Mutating an antibody Fv against Ectobacillus DnaK

How does an antibody grip a surface made largely of small and polar residues? Our site, on the molecular chaperone DnaK from Ectobacillus, is a loop rich in glycine, threonine and glutamate, flanked by helices bearing a few hydrophobic side chains. Polar groups buried there give up their water and need new partners.

Every structure and outcome here is computed: a prediction judges each mutant, and nothing is measured in an assay.

The target: MDTATIYFDIRQELELIRRELRARLAQEQHQMYFMETSVELFGPVLTEEEAKRRTVLQHIQEDLKDVELALCKMDNGTYGVCEETGQTLSLRQLHIMPTARTMNELLYQRLQSV

The starting Fv: VH: QVQLQQPGAELVKPGASVKLSCKASGYTFTFPWMHWVKQRPGRGLEWIGRINTNKGTTAYNEKFKSKATLTVDKPSSTAYMALSSLTSADSAVYYCARLVFLPGPGGDYWGQGTTLTVSS VL: QAVVTQESALTTSPGETVTLTCRSSTGAVTEDNHANWVQEKPDHLFTGLIGGTDNRFPGVPARFSGSLIGDKAALTITGGQTEDEAIYFCALELENSIVFGGGTKLTVL

This is the structural model for those sequences.
């Protein structure tokens, strides 16, 4: 088993999240094609709704990239190390934010939850 | 298979500088942090610092900030440690190492060490 | 500056169980210090044994185990063998630094 037992549960969670994000991405891409056709016919009202959906689509794409990077790091043995300082990220905090890349991301999440 | 290759020995005079090398193979810069460790006889191990081999950013033990400078040459997959203003206290074996504190599928890897002798 | 303390020397016999400890001057050792254990054999041969307190690296014999005992990190060798005669270092992640202990010389008689 090439994934260490220390990350097994986190990897399982990331794989589930990736599957869910891929499904949401496909759904949102379908809606965006419909909206783009409709904007040509109906003008500014649909333009505001299209902008909202483009924001949602962008967030899904960003989240998917983060999940894919975390899984790639696990395959390469680089997961759980701060990209900026080289410090080992806390396992407890990685269970809360599995896609964390830096110590600062964990600090900001903690402050937001307080 | 990860290998970290270091020269076996360096002999230098007090007051000079030296640049120790660590060539990585099988350890592509996919795990970017390279560590440097000093070992003096009977004194155990001292962590000198680490360098991100992709970005070049460093972190140092405060004791070594004025003594050691870590750099990397990405095309040759070689990390370097420059030691300045050498004294007899700098005579030691110096290791480069991949140290993994939350182990994944890989493990720790150590170079064979370079024995630095500072002697007039 | 933080100091990491280990027994300077321990003696055991083949088949016996021995525990090496690793203490920090900054306080109790916790999982967030990610205790790491390294074996040094003659001619500067270093082999990583344990990381993250209790996780064996690939290929490390099962007789080596890591734990937290009280305020310290510990390396336990269950059923020690003559080939286990070596110097054992612990390393702790303390803030932005890595601090090694002084090493324990294990003699197997």
């Amino acid at each position: 088993m090439d994934t260490a037992t220390i990350y097994f549960d986190i990897r399982q969670e990331l794989e589930l999240i990736r599957r869910e994000l891929r499904a949401r991405l496909a759904q949102e891409q379908h809606q965006m094609y419909f909206m783009e056709t409709s904007v040509e016919l109906f003008g500014p009202v649909l333009t505001e709704e299209e902008a909202k959906r483009r924001t949602v689509l962008q967030h899904i794409q960003e989240d998917l990239k983060d999940v894919e990077l975390a899984l790639c790091k696990m395959d390469n043995g680089t997961y759980g190390v701060c990209e900026e300082t080289g410090q080992t990220l806390s396992l407890r905090q990685l269970h809360i934010m599995p896609t964390a890349r830096t110590m600062n991301e964990l600090l900001y999440q903690r402050l937001q939850s307080v | 298979q990860v290998q970290l290759q270091q020269p076996g020995a360096e002999l230098v005079k007090p007051g000079a500088s030296v640049k120790l090398s660590c060539k990585a193979s099988g350890y592509t810069f996919t795990f970017p942090w390279m560590h440097w460790v000093k070992q003096r006889p009977g004194r155990g191990l001292e962590w000198i610092g680490r360098i991100n081999t992709n970005k070049g950013t460093t972190a140092y033990n405060e004791k070594f900030k004025s003594k050691a400078t870590l750099t990397v040459d990405k095309p040759s997959s070689t990390a370097y440690m420059a030691l300045s203003s050498l004294t007899s206290a700098d005579s030691a074996v110096y290791y480069c190492a991949r140290l993994v504190f939350l182990p994944g599928p890989g493990g720790d890897y150590w170079g064979q060490g370079t024995t630095l002798t500072v002697s007039s | 500056q933080a100091v990491v303390t280990q027994e300077s020397a321990l003696t055991t016999s083949p088949g016996e169980t021995v525990t090496l400890t690793c203490r920090s001057s900054t306080g109790a050792v916790t999982e967030d210090n990610h205790a790491n254990w390294v074996q040094e054999k003659p001619d500067h041969l270093f082999t990583g044994l344990i990381g993250g307190t209790d996780n064996r690296f690939p290929g490390v014999p099962a007789r080596f185990s890591g734990s937290l005992i009280g305020d310290k990190a510990a390396l336990t060798i269950t059923g020690g063998q003559t080939e286990d005669e070596a110097i054992y270092f612990c390393a702790l992640e303390l803030e932005n630094s890595i601090v090694f202990g002084g090493g324990t010389k294990l003699t197997v008689l």

Numbering runs sequentially along each chain, not by an antibody convention. Antibody residues carry VH or VL, and unprefixed residues are the target's. Each mutant is made from, and compared with, the best design so far, which we call the parent.

At the outset, VH Trp33 lies along the loop from Glu83 to Gly86, while VH Arg50 and VH Asn52 hydrogen-bond to its backbone. VH Leu102 and VL residues gather around Thr88.

1. We begin with VL Asn55→Ser + VL Glu95→Asp, and predicted affinity rises sharply. Both side chains shorten. In CDR-L2 the serine keeps the contact with Ile6, while in CDR-L3 a backbone hydrogen bond to Gln87 lapses. Elsewhere, VH Phe101 meets Thr88, VH Pro105 meets Asp75, and VL Asp32 forms a salt bridge with Arg92. The benefit may therefore be indirect, and we cannot divide it between the mutations. This becomes the parent.

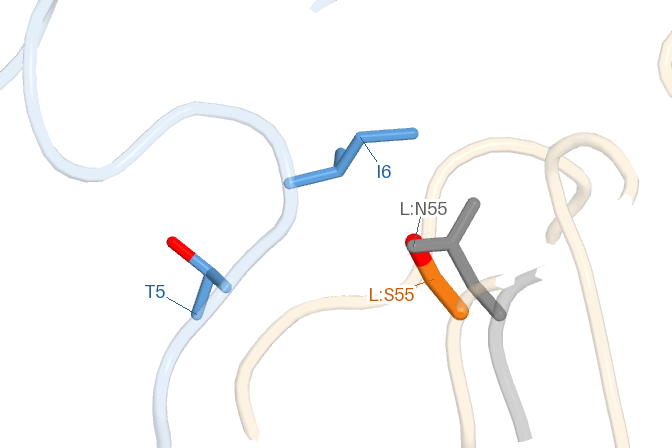
VL Asn55→Ser beside Thr5 and Ile6, with the old side chain gray, the new one orange and target residues blue, as in all close-ups. Dashes in these pictures mark polar contacts in a single prediction; the text counts only contacts that most of the models share.

2. With VH Phe29→Val + VH Arg50→Glu + VH Asn52→Asp, predicted binding is greatly reduced. No reliable pose emerges. VH Phe29 has no stable target contact to lose, but the other two bond to the backbone of Thr85 and Glu83. Replacing hydrogen-bond donors with carboxylates beside an acidic loop is a plausible cause.

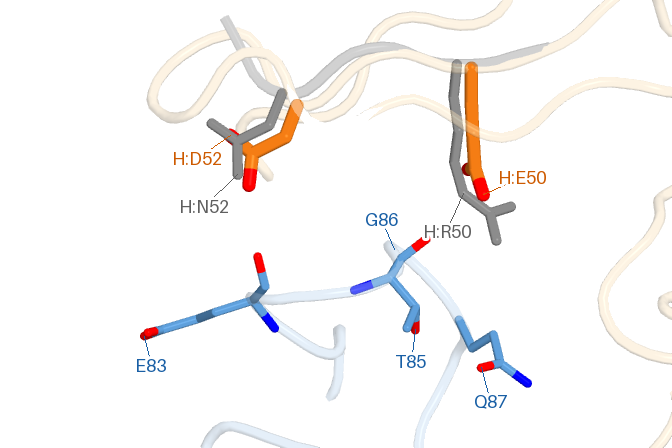
VH Arg50→Glu + VH Asn52→Asp, laid onto the parent's pose near Glu83, Thr85, Gly86 and Gln87.

3. VH Leu102→Met is predicted to impair binding severely. In the parent, this CDR-H3 leucine rests against Ile6 and Thr88. Methionine is also hydrophobic, though unbranched and more flexible, yet the complex cannot be placed with confidence. The contacts do not explain so large an effect.

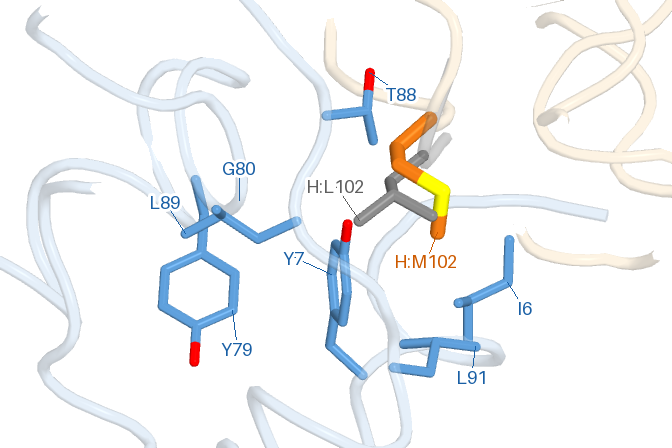
VH Leu102→Met among Ile6, Tyr7, Gly80, Thr88 and Leu91.

4. For VL Gly52→Phe, predicted affinity is much lower. This CDR-L2 glycine only grazes Ile6, and the mutant has no dependable pose. There may be too little room for a ring, or the loop may not accommodate one.

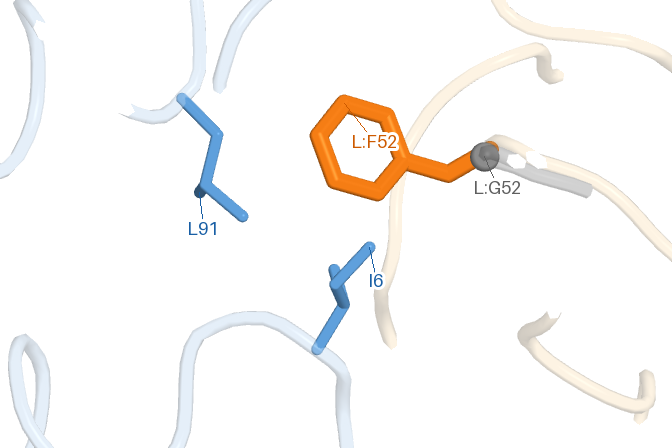
VL Gly52→Phe, laid onto the parent's pose beside Ile6 and Leu91.

5. Next comes VH Phe31→Gly, and predicted binding is improved. The CDR-H1 ring only brushes Asn76 and Thr78, and without it the Fv shifts. VH Leu102 now reaches Gly80 and Leu91, and VH Pro103 meets Tyr7. The move costs the hydrogen bond from VH Trp33 to Cys82, the VL Asp32 salt bridge and the VL Ser55 contact with Ile6. Removing marginal bulk seems to let CDR-H3 seat better. We carry this mutation forward.

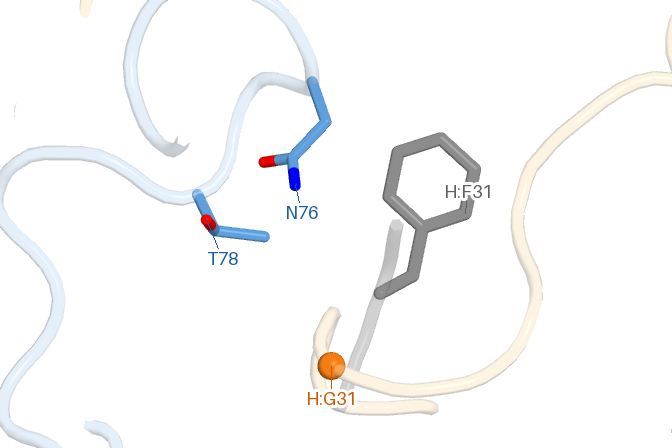
VH Phe31→Gly next to Asn76 and Thr78.

6. With VH Asn52→Arg + VH Pro105→Tyr + VL Gly52→Asn, predicted affinity falls steeply. The arginine keeps the backbone bond to Glu83 and adds a salt bridge. But the pose moves, and the tyrosine lies on Asp2, away from the proline's partners Met74, Asp75 and Gly77. VL Asn52 touches Ile6 in place of the glycine's backbone bond to Thr3. VH Pro103 also leaves Thr3 and Tyr7, and the new salt bridge apparently cannot offset such losses.

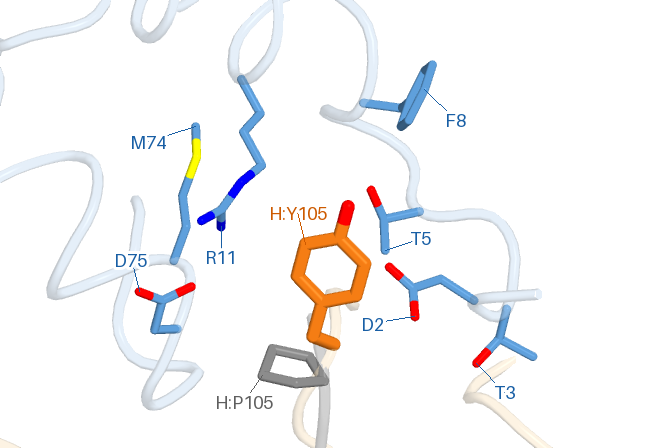
VH Pro105→Tyr with Asp2, Thr3, Met74 and Asp75 among the surrounding residues.

7. VH Trp33→His leaves predicted binding greatly reduced. The CDR-H1 indole covers Glu84, Thr85 and Gly86, and with histidine no convincing pose is found. A broad, flat ring suits the exposed backbone around a glycine, and a smaller, more polar ring probably covers too little of it.

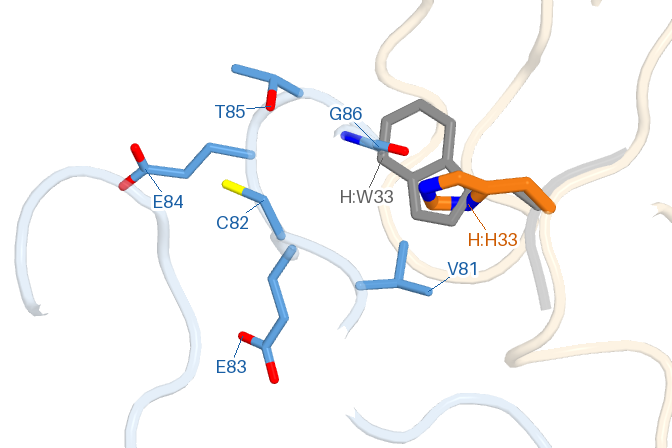
VH Trp33→His, laid onto the parent's pose along Val81 to Gly86.

8. We return to VH Leu102→Met, now alongside VH Gly31, and predicted affinity is lower. This time there is a pose. Methionine keeps Thr88 but exchanges Gly80 and Leu91 for Ile6. Its neighbors VH Phe101, VH Pro103 and VH Pro105 lose Thr88, Tyr7 and Asp75 respectively, and VH Lys55 comes near the like-charged Arg101. In this setting, methionine appears to unseat CDR-H3.

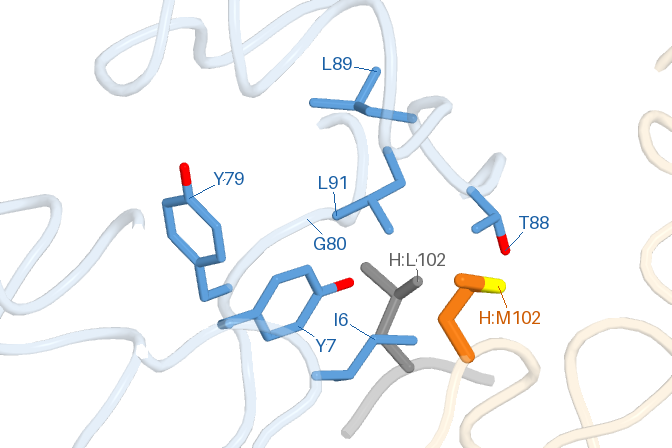
VH Leu102→Met in the vicinity of Ile6, Gly80, Thr88 and Leu91.

9. With VL Gly52→Ser, predicted binding is essentially unchanged. The hydrogen bond to Thr3 survives, since it uses the antibody's backbone, although VL Asp54 stops resting against Asp2. A small side chain seems tolerable here but brings no advantage, so we keep glycine.

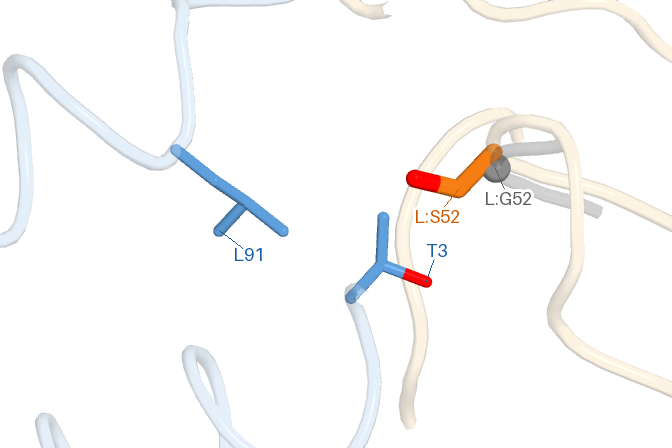
VL Gly52→Ser near Thr3 and Leu91.

10. VH Arg50→Glu + VL Gly52→Asn + VL Asp54→Pro is predicted to impair binding heavily. No trustworthy pose remains. In the parent, VH Arg50 holds Thr85 and Gly86, while both VL residues hydrogen-bond to Thr3. Proline lacks both aspartate's carboxylate and its backbone NH. With separate anchors altered together, we cannot single out a cause.

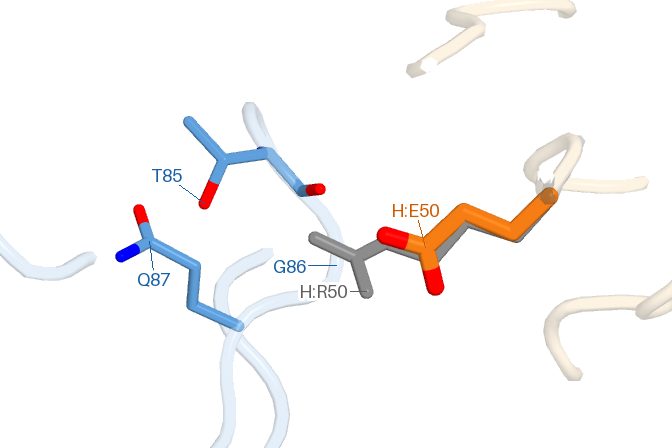
VH Arg50→Glu, laid onto the parent's pose by Thr85, Gly86 and Gln87.

11. For VH Gly31→Ala + VH Leu102→Pro + VH Gly104→Leu, predicted affinity drops a long way. The alanine, like the glycine, hardly reaches Thr78. The proline keeps Thr88 but trades Gly80 and Leu91 for Val81, and the new leucine spreads over Tyr7, Gly77 and Thr78. The pose shifts, and VH Phe101, VH Pro103 and VH Pro105 give up the same contacts as in mutant 8. Reshaping CDR-H3 probably costs more than the added packing returns.

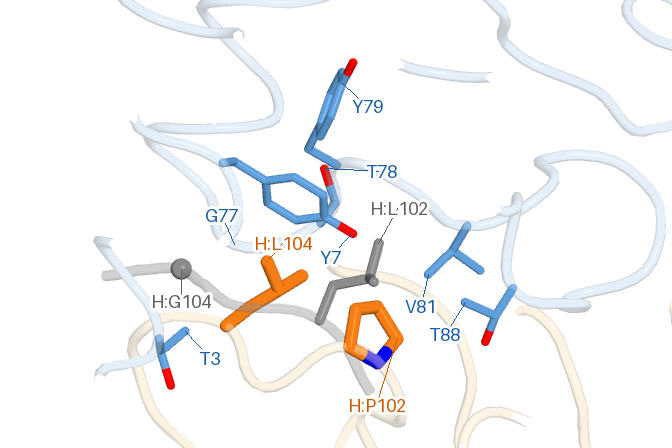
VH Leu102→Pro + VH Gly104→Leu with Tyr7, Gly77, Thr78, Val81 and Thr88.

12. Now take VH Pro32→Phe + VH Leu102→Met + VH Gly106→Ala: predicted affinity is higher. The phenylalanine extends the proline's Thr78 contact to Gly77, and the alanine reaches Gly77 where glycine had no lasting contact. Methionine now keeps Gly80, Thr88 and Leu91 and adds Tyr7. VH Pro103 gains Leu91, while VH Pro105 lets go of Asp75. Packing around Gly77 may hold CDR-H3 where methionine fits, but we cannot credit any one mutation. All three enter the parent.

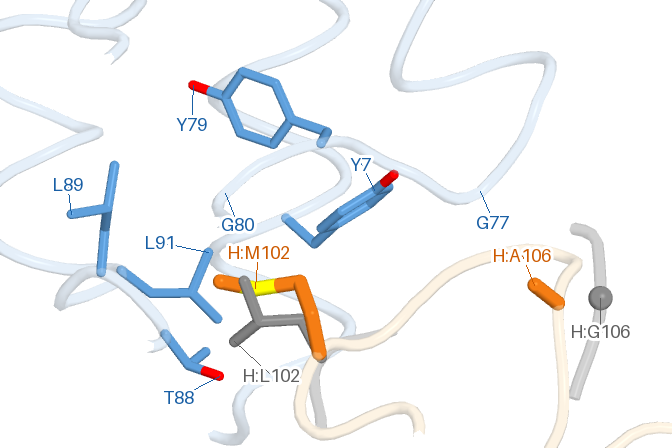
VH Leu102→Met + VH Gly106→Ala with Tyr7, Gly77, Gly80, Thr88 and Leu91.

13. With VH Trp33→Val + VL Asp95→Lys + VL Asn96→Ser, predicted binding is sharply reduced. The complex has no well-defined pose. The parent covers Glu84 to Gly86 with the indole and holds Gln87 through both VL residues. Given mutant 7, losing tryptophan could suffice, though the CDR-L3 mutations may contribute.

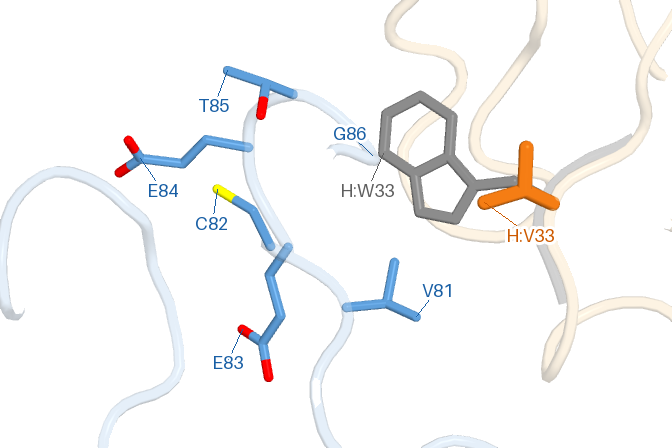
VH Trp33→Val, laid onto the parent's pose against Val81 to Gly86.

14. VH Phe101→Tyr + VH Gly104→Pro makes predicted affinity fall substantially. Proline presses on Tyr7, which glycine only skims, but the tyrosine largely loses phenylalanine's contact with Thr88, and VH Phe32 leaves Gly77. Either the added hydroxyl or a stiffer backbone could disturb the fit.

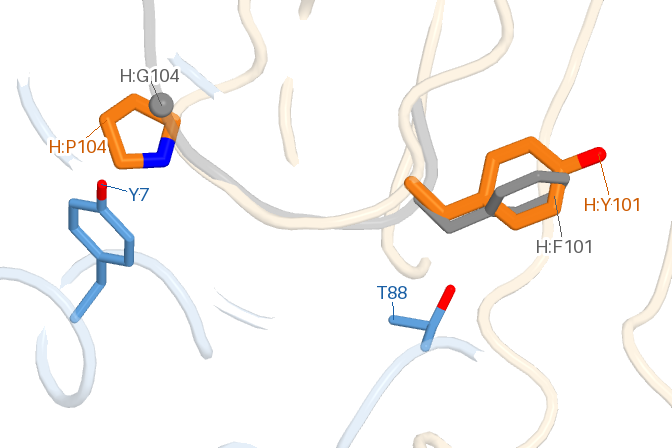
VH Phe101→Tyr + VH Gly104→Pro beside Tyr7 and Thr88.

15. For VH Gly31→Leu + VH Trp33→Ser, predicted affinity is far lower. Again the pose is unresolved. Serine cannot replace the indole's coverage of Glu84 to Gly86, and leucine restores bulk near Thr78, where removing it helped earlier. Both could matter.

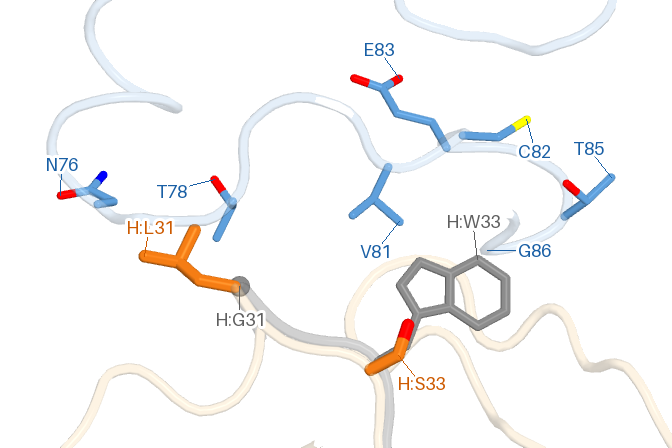
VH Gly31→Leu + VH Trp33→Ser, laid onto the parent's pose near Asn76, Thr78, Glu83, Thr85 and Gly86.

16. VH Gly104→Arg + VL Glu31→Arg is predicted to impair binding strongly. No credible pose is obtained. In the parent, CDR-L1's VL Glu31 forms a salt bridge with Arg92, so reversing its charge would be expected to cause repulsion. The other arginine puts a long side chain where glycine sits beside Tyr7. Their effects cannot be separated.

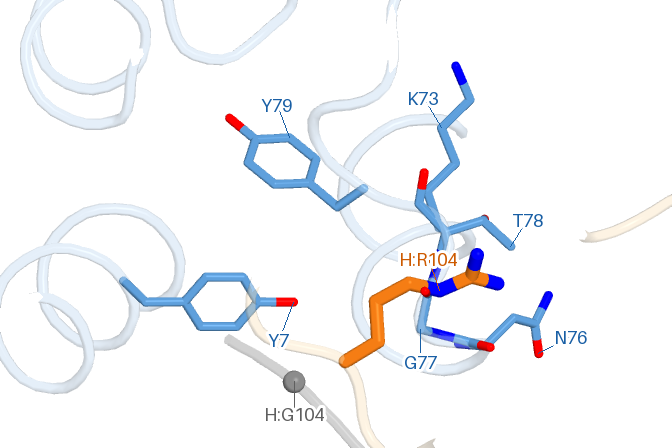
VH Gly104→Arg, laid onto the parent's pose near Tyr7, Lys73, Gly77 and Thr78.

The best design is mutant 12, which carries VH Phe31→Gly + VH Pro32→Phe + VH Leu102→Met + VH Gly106→Ala + VL Asn55→Ser + VL Glu95→Asp. Its interface is modelled with confidence, and its predicted affinity is much higher than at the start.

Its sequence: VH: QVQLQQPGAELVKPGASVKLSCKASGYTFTGFWMHWVKQRPGRGLEWIGRINTNKGTTAYNEKFKSKATLTVDKPSSTAYMALSSLTSADSAVYYCARLVFMPGPAGDYWGQGTTLTVSS VL: QAVVTQESALTTSPGETVTLTCRSSTGAVTEDNHANWVQEKPDHLFTGLIGGTDSRFPGVPARFSGSLIGDKAALTITGGQTEDEAIYFCALELDNSIVFGGGTKLTVL

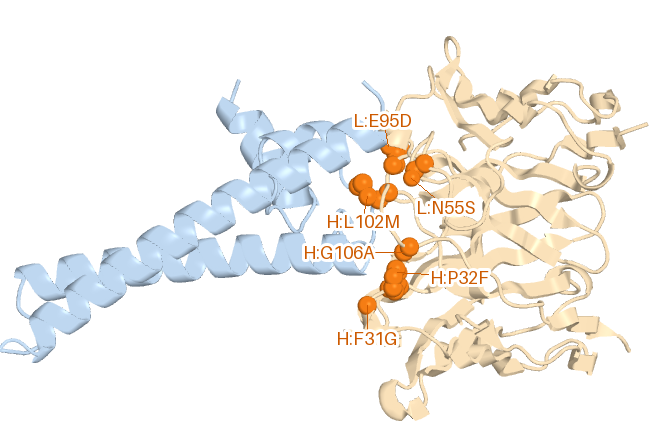
The whole final complex, with the target pale blue, the Fv pale orange and side chains that differ from the start as orange spheres.

So what does this target want? The predictions favor a broad aromatic ring, VH Trp33, over Glu84 to Gly86, with VH Arg50 and VH Asn52 bonding to the loop's backbone. They favor nonpolar CDR-H3 side chains, VH Phe101, VH Met102 and VH Pro103, across Tyr7, Gly80, Thr88 and Leu91, although methionine appears in an improved design only together with VH Phe32 and VH Ala106 on Gly77. Polar VL residues complete the modelled interface: VL His34 and VL Glu93 at Thr88, VL Asp54 at Thr3, and VL Glu31 opposite Arg92.

The predictions also favor glycine at VH 31, and glycine or serine at VL 52, where a ring is poorly tolerated. They argue against shrinking VH Trp33. Less firmly, because these mutations only come in combination, they argue against replacing VH Gly104, placing acids at VH 50 and VH 52, or facing Arg92 with a positive charge.